Side-chain substitutions in a minibinder designed against a bacterial RidA family protein

Target sequence: MNISTNPAAVHKPLGKYCHTTRVPANACWLVVSGQVGIDKNGKLMTGIRKQAEQTFRNILACLRENKMRKADLVKTTVYLTDSRFINDYRLARSRIIGDATLFTSTLVIVDGLASPDILIEIEAWAADAKTTTE

Starting binder sequence: SNMTLEEQKALEAKLRKEYGPDAIRFAKMMGLSEKDLKKIAKYFGKLIRERRKKMGRPLNPDDFAIIGDAVYDFIDALVAERRAQ

Predicted complex (target, then binder):
Amino acid sequence: MNISTNPAAVHKPLGKYCHTTRVPANACWLVVSGQVGIDKNGKLMTGIRKQAEQTFRNILACLRENKMRKADLVKTTVYLTDSRFINDYRLARSRIIGDATLFTSTLVIVDGLASPDILIEIEAWAADAKTTTE
Amino acid sequence: SNMTLEEQKALEAKLRKEYGPDAIRFAKMMGLSEKDLKKIAKYFGKLIRERRKKMGRPLNPDDFAIIGDAVYDFIDALVAERRAQ
Repeated sequence: MNISTNPAAVHKPLGKYCHTTRVPANACWLVVSGQVGIDKNGKLMTGIRKQAEQTFRNILACLRENKMRKADLVKTTVYLTDSRFINDYRLARSRIIGDATLFTSTLVIVDGLASPDILIEIEAWAADAKTTTE
Repeated sequence: SNMTLEEQKALEAKLRKEYGPDAIRFAKMMGLSEKDLKKIAKYFGKLIRERRKKMGRPLNPDDFAIIGDAVYDFIDALVAERRAQ
């Protein structure tokens, strides 16, 4: 079982994340390539809010293909192209992931992504210690 | 871009056939029972009917994305409930 904690010696998290997620030694890991706000038909969603929602949907779809759930997330790295997008990112995360599901996260503002219309990219790590076979 | 009503209904039917089996496949992978699979299928159908009534039109891809979010949250809750028992 993954264990998420916030050490008392560290400041309170600045958003919906935790400082640490401890993964047991026998966990099965899943590493998810950076996802962007493109749906399964290749359509880039319009605007940061919908791109962020779709990015998370793509991550969750990757987890489901591997018998994992949002509770199995360990780490995300969030790349935004503008600091003014942080609130829209937070609202999208809250809507798709929910505020009760916490994992580690890094958020950075970058000069750009693969095209100027892509406003967000998120890479992710997940781990499931309950896999008994395979 | 300007779809007829018949084209909109056909798109809704196509989207329903895409989303439904995917959700059931995931639920099976997570070990949910046939009773739970039936609950998921009924819930999916209920969400479609309710949203179609609310929107007053056949459902489009954005509608199914929202419905999909709710269906997968429902499946996740069932998995958590069964593991706690």

The site is largely basic. It includes target Arg57, Arg64, Glu65, Lys70 and Arg95 in helices, and Lys40, Lys67, Arg69 and Lys130 in loops. The 85-residue binder faces it with helices 1 and 3. All structures and binding effects are computed rather than measured, and may be mistaken. Each round alters the parent sequence, the best binder up to that point, and is compared with it.

Round 1. Arg25 to Trp replaces a helix 1 residue salt-bridged to target Glu65, and Ile66 to Gly a helix 3 residue grazing target Arg57 and Arg95. The predicted effect on binding is strongly detrimental. No reliable complex emerges, and the pair is discarded. Either a bulky indole or a helix-destabilizing glycine could be responsible.

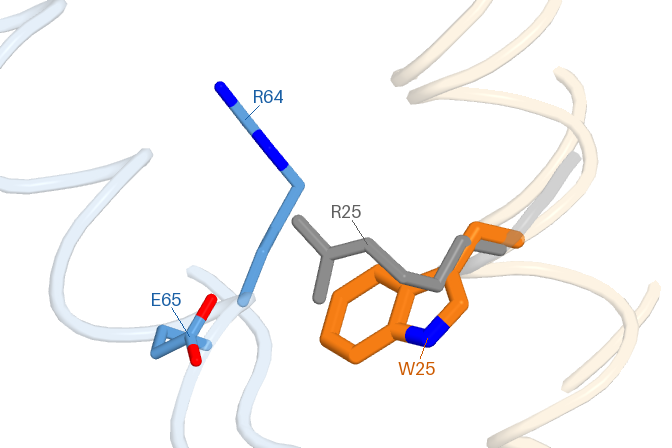
Arg25 to Trp near target Arg64 and Glu65, with the old side chain gray, the new one orange and target residues blue. Dashes in these pictures mark polar contacts in a single prediction; some don't hold up in repeat predictions, and the text doesn't count them.

Round 2. Ala65 to Gly and Arg83 to His both fall in helix 3, where the alanine rests against target Arg57 and the arginine lies near the like-charged target Arg69. Under these substitutions, predicted affinity goes down sharply. The binder cannot be placed with confidence. Since histidine should ease the repulsion, glycine is the likelier cause, although it is not tested alone.

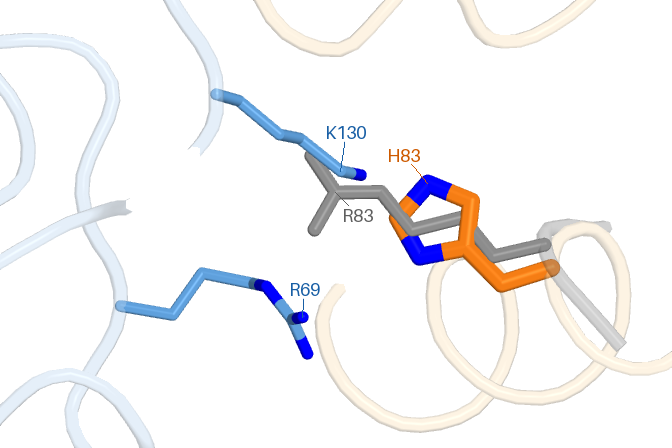
Arg83 to His, with target Arg69 and Lys130.

Round 3. Phe26 to Ser and Met29 to Val alter helix 1 residues lying against target Arg64 and against target Glu65 and Lys67, respectively. Asp69 to Gln, in helix 3, alters a salt-bridge partner of target Arg57 and Arg95. Modelled binding deteriorates severely, leaving no dependable pose. Packing surface and a complementary charge are removed together, so their contributions cannot be separated.

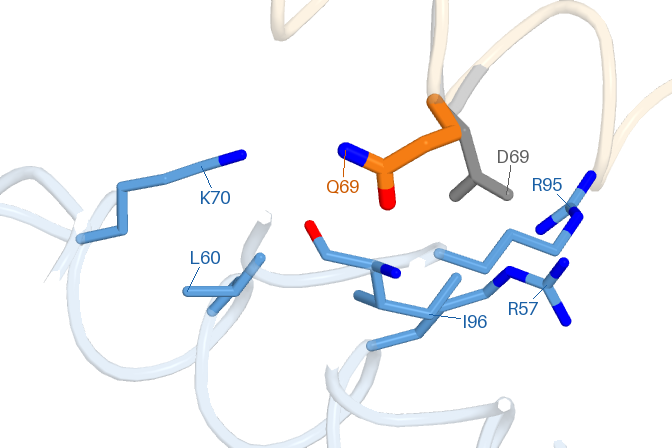
Asp69 to Gln, overlaid on the parent pose, with target Arg57, Lys70 and Arg95.

Round 4. Helix 3 receives Ile66 to Tyr, Gly68 to Ala and Arg83 to Glu. Ile66 skims target Arg57 and Arg95, Gly68 has no persistent partner, and Arg83 faces target Arg69. Computed affinity moves upward, and the variant becomes the parent sequence. Tyr66 packs against target Arg95, while Glu83 forms a salt bridge with target Arg69 and contacts target Lys130. Binder Asp76 gains a backbone hydrogen bond to target Arg69, and binder Ala65 leaves target Arg57. Charge reversal, added packing and helix stabilization by Ala68, which stays clear of the target, may each contribute.

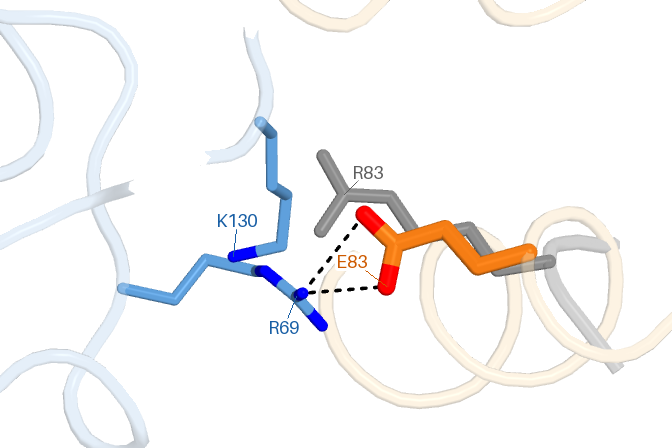
Arg83 to Glu, with target Arg69 and Lys130.

Round 5. Met30 to Arg changes a helix 1 residue nestled against target Lys67 and Arg69, and Tyr66 to Trp enlarges the ring on target Arg95. The predicted effect is highly unfavorable, with no credible binding mode. Arginine may be repelled by its basic neighbors, or tryptophan may not fit.

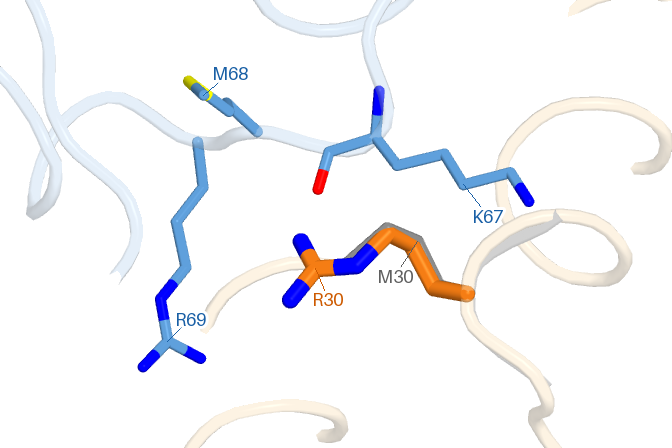
Met30 to Arg, with target Lys67, Met68 and Arg69.

Round 6. Phe26 to Leu, alone, replaces the ring lying against target Arg64. Expected affinity goes down steeply, and the pose becomes uncertain. Hydrophobicity appears insufficient here, perhaps because a flat aromatic face suits the arginine better than a branched chain does.

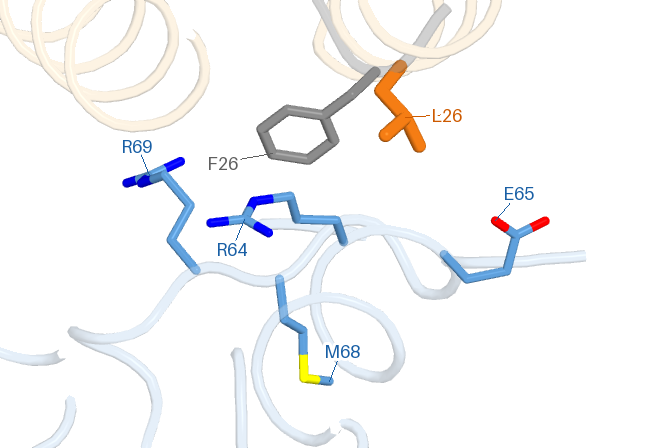
Phe26 to Leu, with target Arg64, Glu65, Met68 and Arg69.

Round 7. Phe26 to Thr puts a small polar residue at the same contact with target Arg64. Predicted binding deteriorates greatly, and no well-defined complex results. Threonine, like leucine, lacks the ring, and its branching next to the backbone also suits helices poorly.

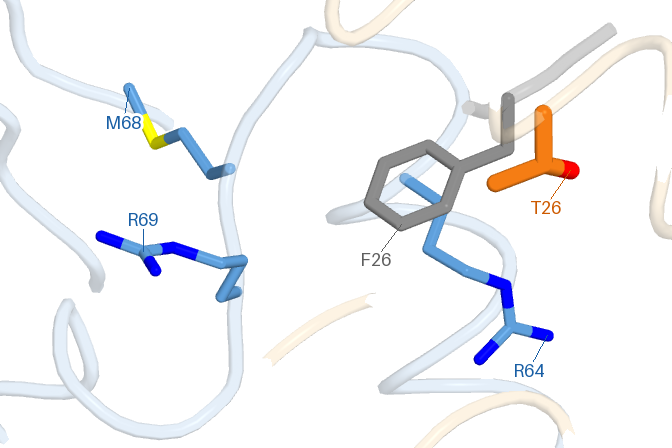
Phe26 to Thr, with target Arg64, Met68 and Arg69.

Round 8. In helix 3, Tyr72 to Asp replaces another ring on target Arg64, and Glu83 to Leu replaces the acid beside target Arg69 and Lys130. Modelled affinity moves far downward, without a trustworthy pose. Aspartate complements arginine in charge, but evidently does not make up for losing the ring and the Glu83 salt bridge together.

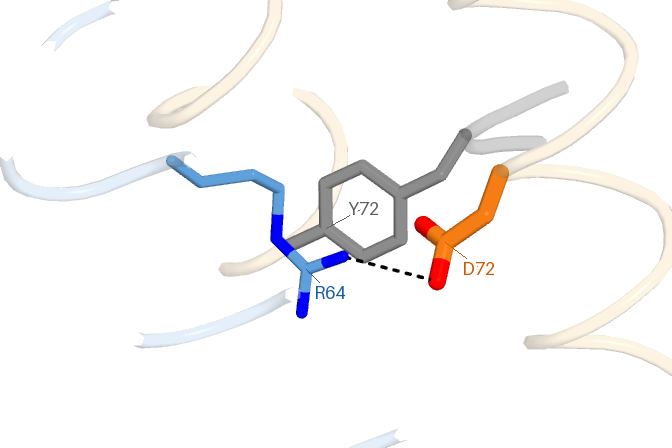
Tyr72 to Asp, with target Arg64.

Round 9. Tyr66 to Val shrinks the side chain on target Arg95, and Glu83 to Arg restores the starting residue opposite target Arg69. The predicted effect is detrimental, and the parent sequence is retained. Val66 only brushes target Arg57 and Arg95, Arg83 meets the positive charges of target Arg69 and Lys130, and binder Met29 loses target Glu65. Because Ala68 is still present, the result suggests that Tyr66, Glu83 or both contribute to the gain in round 4.

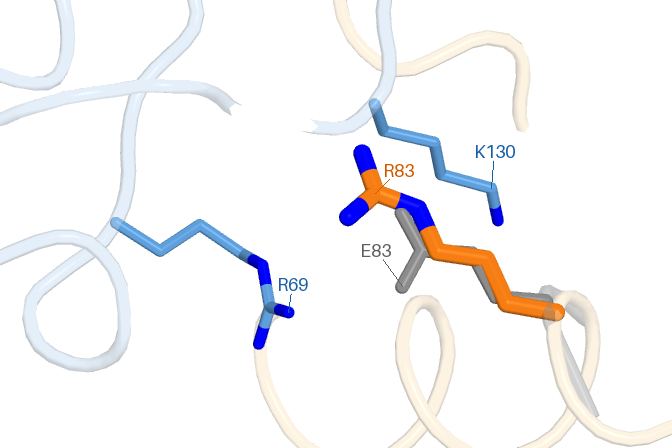
Glu83 to Arg, with target Arg69 and Lys130.

Round 10. Phe26 to Arg alters the contact with target Arg64, and Ala80 to Gln lengthens a helix 3 residue just within reach of target Arg69. Computed affinity goes down drastically, and no convincing placement is found. Ring loss could suffice, as in rounds 6 and 7, and charge repulsion may compound it. The role of Gln80 is unresolved.

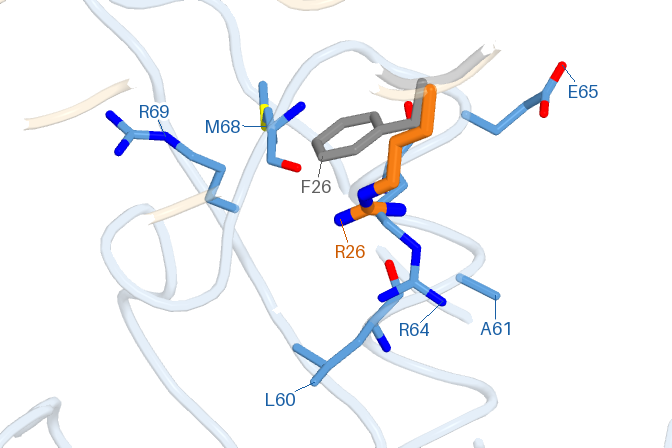
Phe26 to Arg, overlaid on the parent pose, with target Arg64, Glu65 and Arg69.

Round 11. Phe26 to Tyr adds a hydroxyl to the ring against target Arg64. Predicted binding improves, and the substitution enters the parent sequence. Tyr26 keeps the packing, while binder Asp76 loses its backbone hydrogen bond to target Arg69. The result fits an aromatic preference, although the contacts do not explain the advantage over phenylalanine.

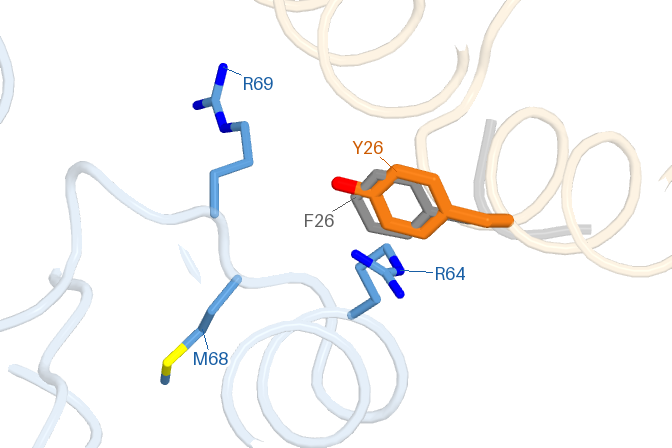
Phe26 to Tyr, with target Arg64, Met68 and Arg69.

Round 12. Glu18 to Asp and Tyr19 to Ser shorten helix 1 residues near target Lys40, which the glutamate packs against and pairs with and the tyrosine lightly touches. Modelled affinity scarcely moves, and the pair is not adopted. Neither new residue holds a target contact, while binder Tyr66 gains a hydrogen bond to target Lys50. The Lys40 contacts may be peripheral, or their loss may be offset.

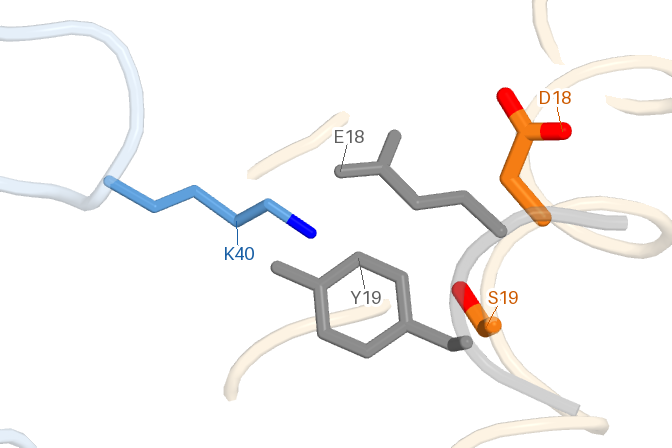
Glu18 to Asp and Tyr19 to Ser, with target Lys40.

Round 13. Glu18 to Leu removes the acid paired with target Lys40, and Asp76 to Gln neutralizes a helix 3 residue lying against target Arg69. The predicted effect is severely detrimental, and the pose is no longer reliable. Since round 12 tolerates losing the Lys40 salt bridge, suspicion falls on position 76, though an effect of leucine is not excluded.

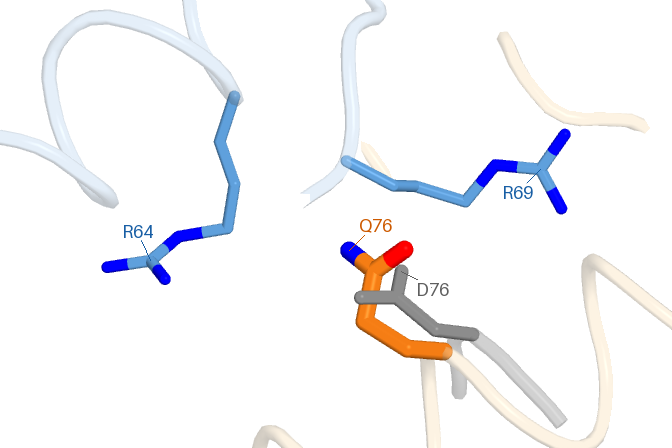
Asp76 to Gln, overlaid on the parent pose, with target Arg64 and Arg69.

Round 14. Asp62 to Glu extends a helix 3 acid that has no steady partner in the parent sequence. Expected affinity holds about steady, and Asp62 is kept. Glu62 forms a salt bridge with target Lys50, while binder Met29 loses target Lys67. These changes may cancel, or the ion pair may be worth little in competition with water.

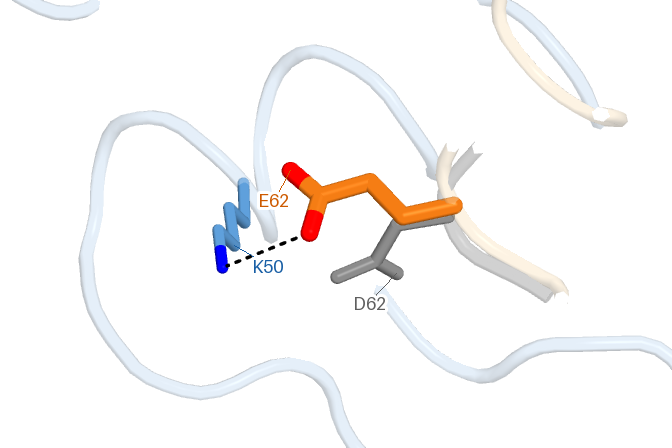
Asp62 to Glu, with target Lys50.

Round 15. Tyr19 to Arg changes a residue in slight contact with target Lys40, and Asp73 to Tyr replaces the helix 3 acid salt-bridged to target Lys70. Predicted binding deteriorates heavily, with no secure docking. Trading the acid for a bulky ring is a plausible cause, but repulsion between Arg19 and target Lys40 could also contribute.

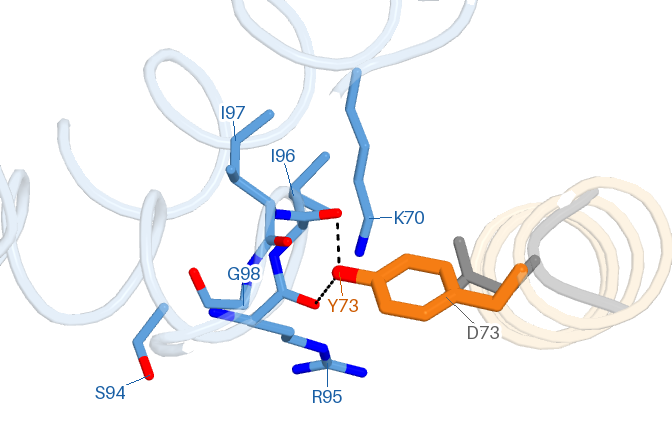
Asp73 to Tyr, with target Lys70, Arg95 and Ile96.

Round 16. Gly20 to Phe in helix 1 and Pro61 to Glu in helix 3 replace residues with no lasting target contact. Computed affinity moves upward, and both are carried forward. Phe20 remains off the interface, and Glu61 only grazes target Lys40 and Asn41. These contacts explain little; a steadier fold or added negative charge near the basic site might be responsible.

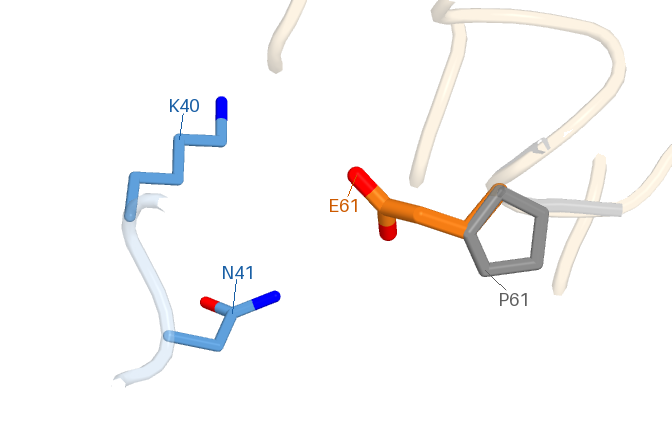
Pro61 to Glu, with target Lys40 and Asn41.

Round 17. Met30 to Leu changes the side chain spanning target Lys67 and Arg69. The predicted effect is unfavorable, so methionine stays. Leu30 keeps the contact with target Lys67 but not with target Arg69, suggesting that methionine's length and flexibility matter.

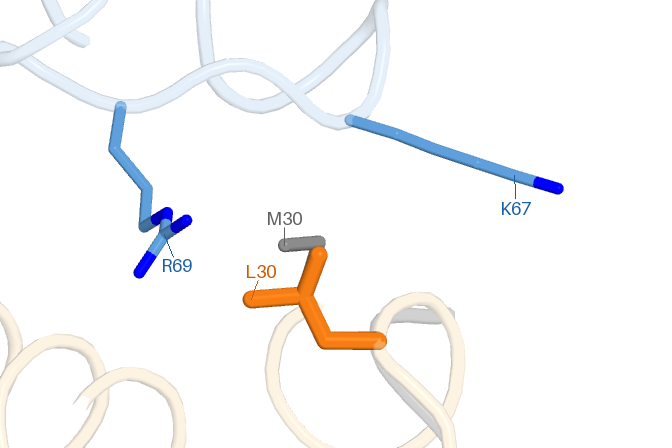
Met30 to Leu, with target Lys67 and Arg69.

Round 18. Tyr72 to Thr, alone, replaces the helix 3 ring on target Arg64. Modelled affinity goes down sharply, and the complex cannot be confidently positioned. Together with round 8, this suggests that position 72 needs a large, probably aromatic side chain.

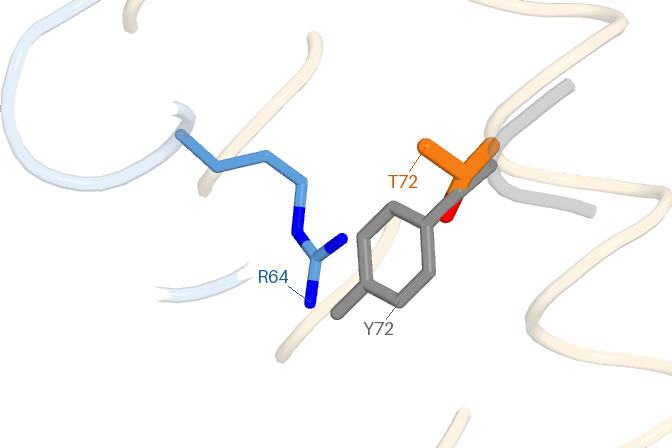
Tyr72 to Thr, with target Arg64.

Round 19. Arg25 to Lys conserves the charge of the residue salt-bridged to target Glu65. Predicted binding remains comparable, and arginine is retained. Lys25 makes no sustained contact, so the salt bridge appears dispensable and its loss alone is unlikely to explain round 1.

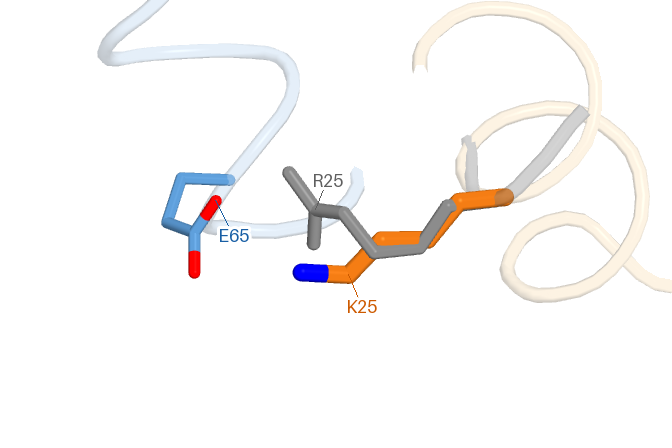
Arg25 to Lys, with target Glu65.

The best design is that of round 16, carrying Gly20 to Phe, Phe26 to Tyr, Pro61 to Glu, Ile66 to Tyr, Gly68 to Ala and Arg83 to Glu. Its interface is modelled with confidence, and it is predicted to bind far better than the starting binder.

Final binder sequence: SNMTLEEQKALEAKLRKEYFPDAIRYAKMMGLSEKDLKKIAKYFGKLIRERRKKMGRPLNEDDFAYIADAVYDFIDALVAEREAQ

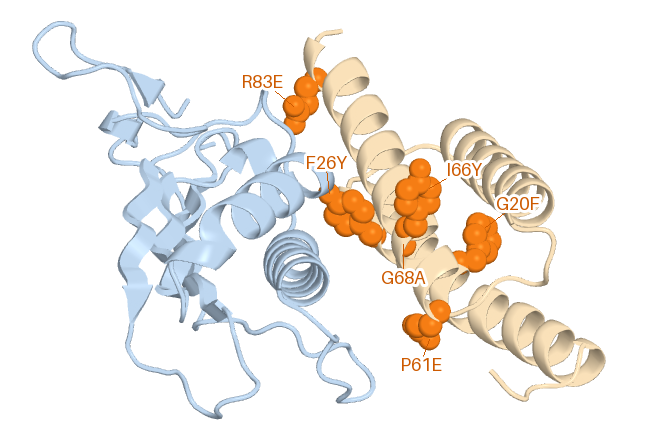
The final complex, with the target pale blue, the binder pale orange and side chains that differ from the start as orange spheres.

The predictions favor a binder that meets this target's basic side chains with aromatic rings and acids. Single substitutions give the firmest guidance: rings at binder positions 26 and 72 against target Arg64, with tyrosine preferred at 26, and methionine at 30 to span target Lys67 and Arg69. Combined substitutions support, less directly, Tyr66 on target Arg95 and a row of helix 3 acids: Asp69 for target Arg57 and Arg95, Asp73 for target Lys70, and Asp76 and Glu83 for target Arg69. Salt bridges to target Lys40, Lys50 and Glu65 appear to matter less. The predictions argue against non-aromatic residues at 26 or 72 and, more tentatively, against positive charge facing target Arg69, loss of the central acids, and glycine within helix 3.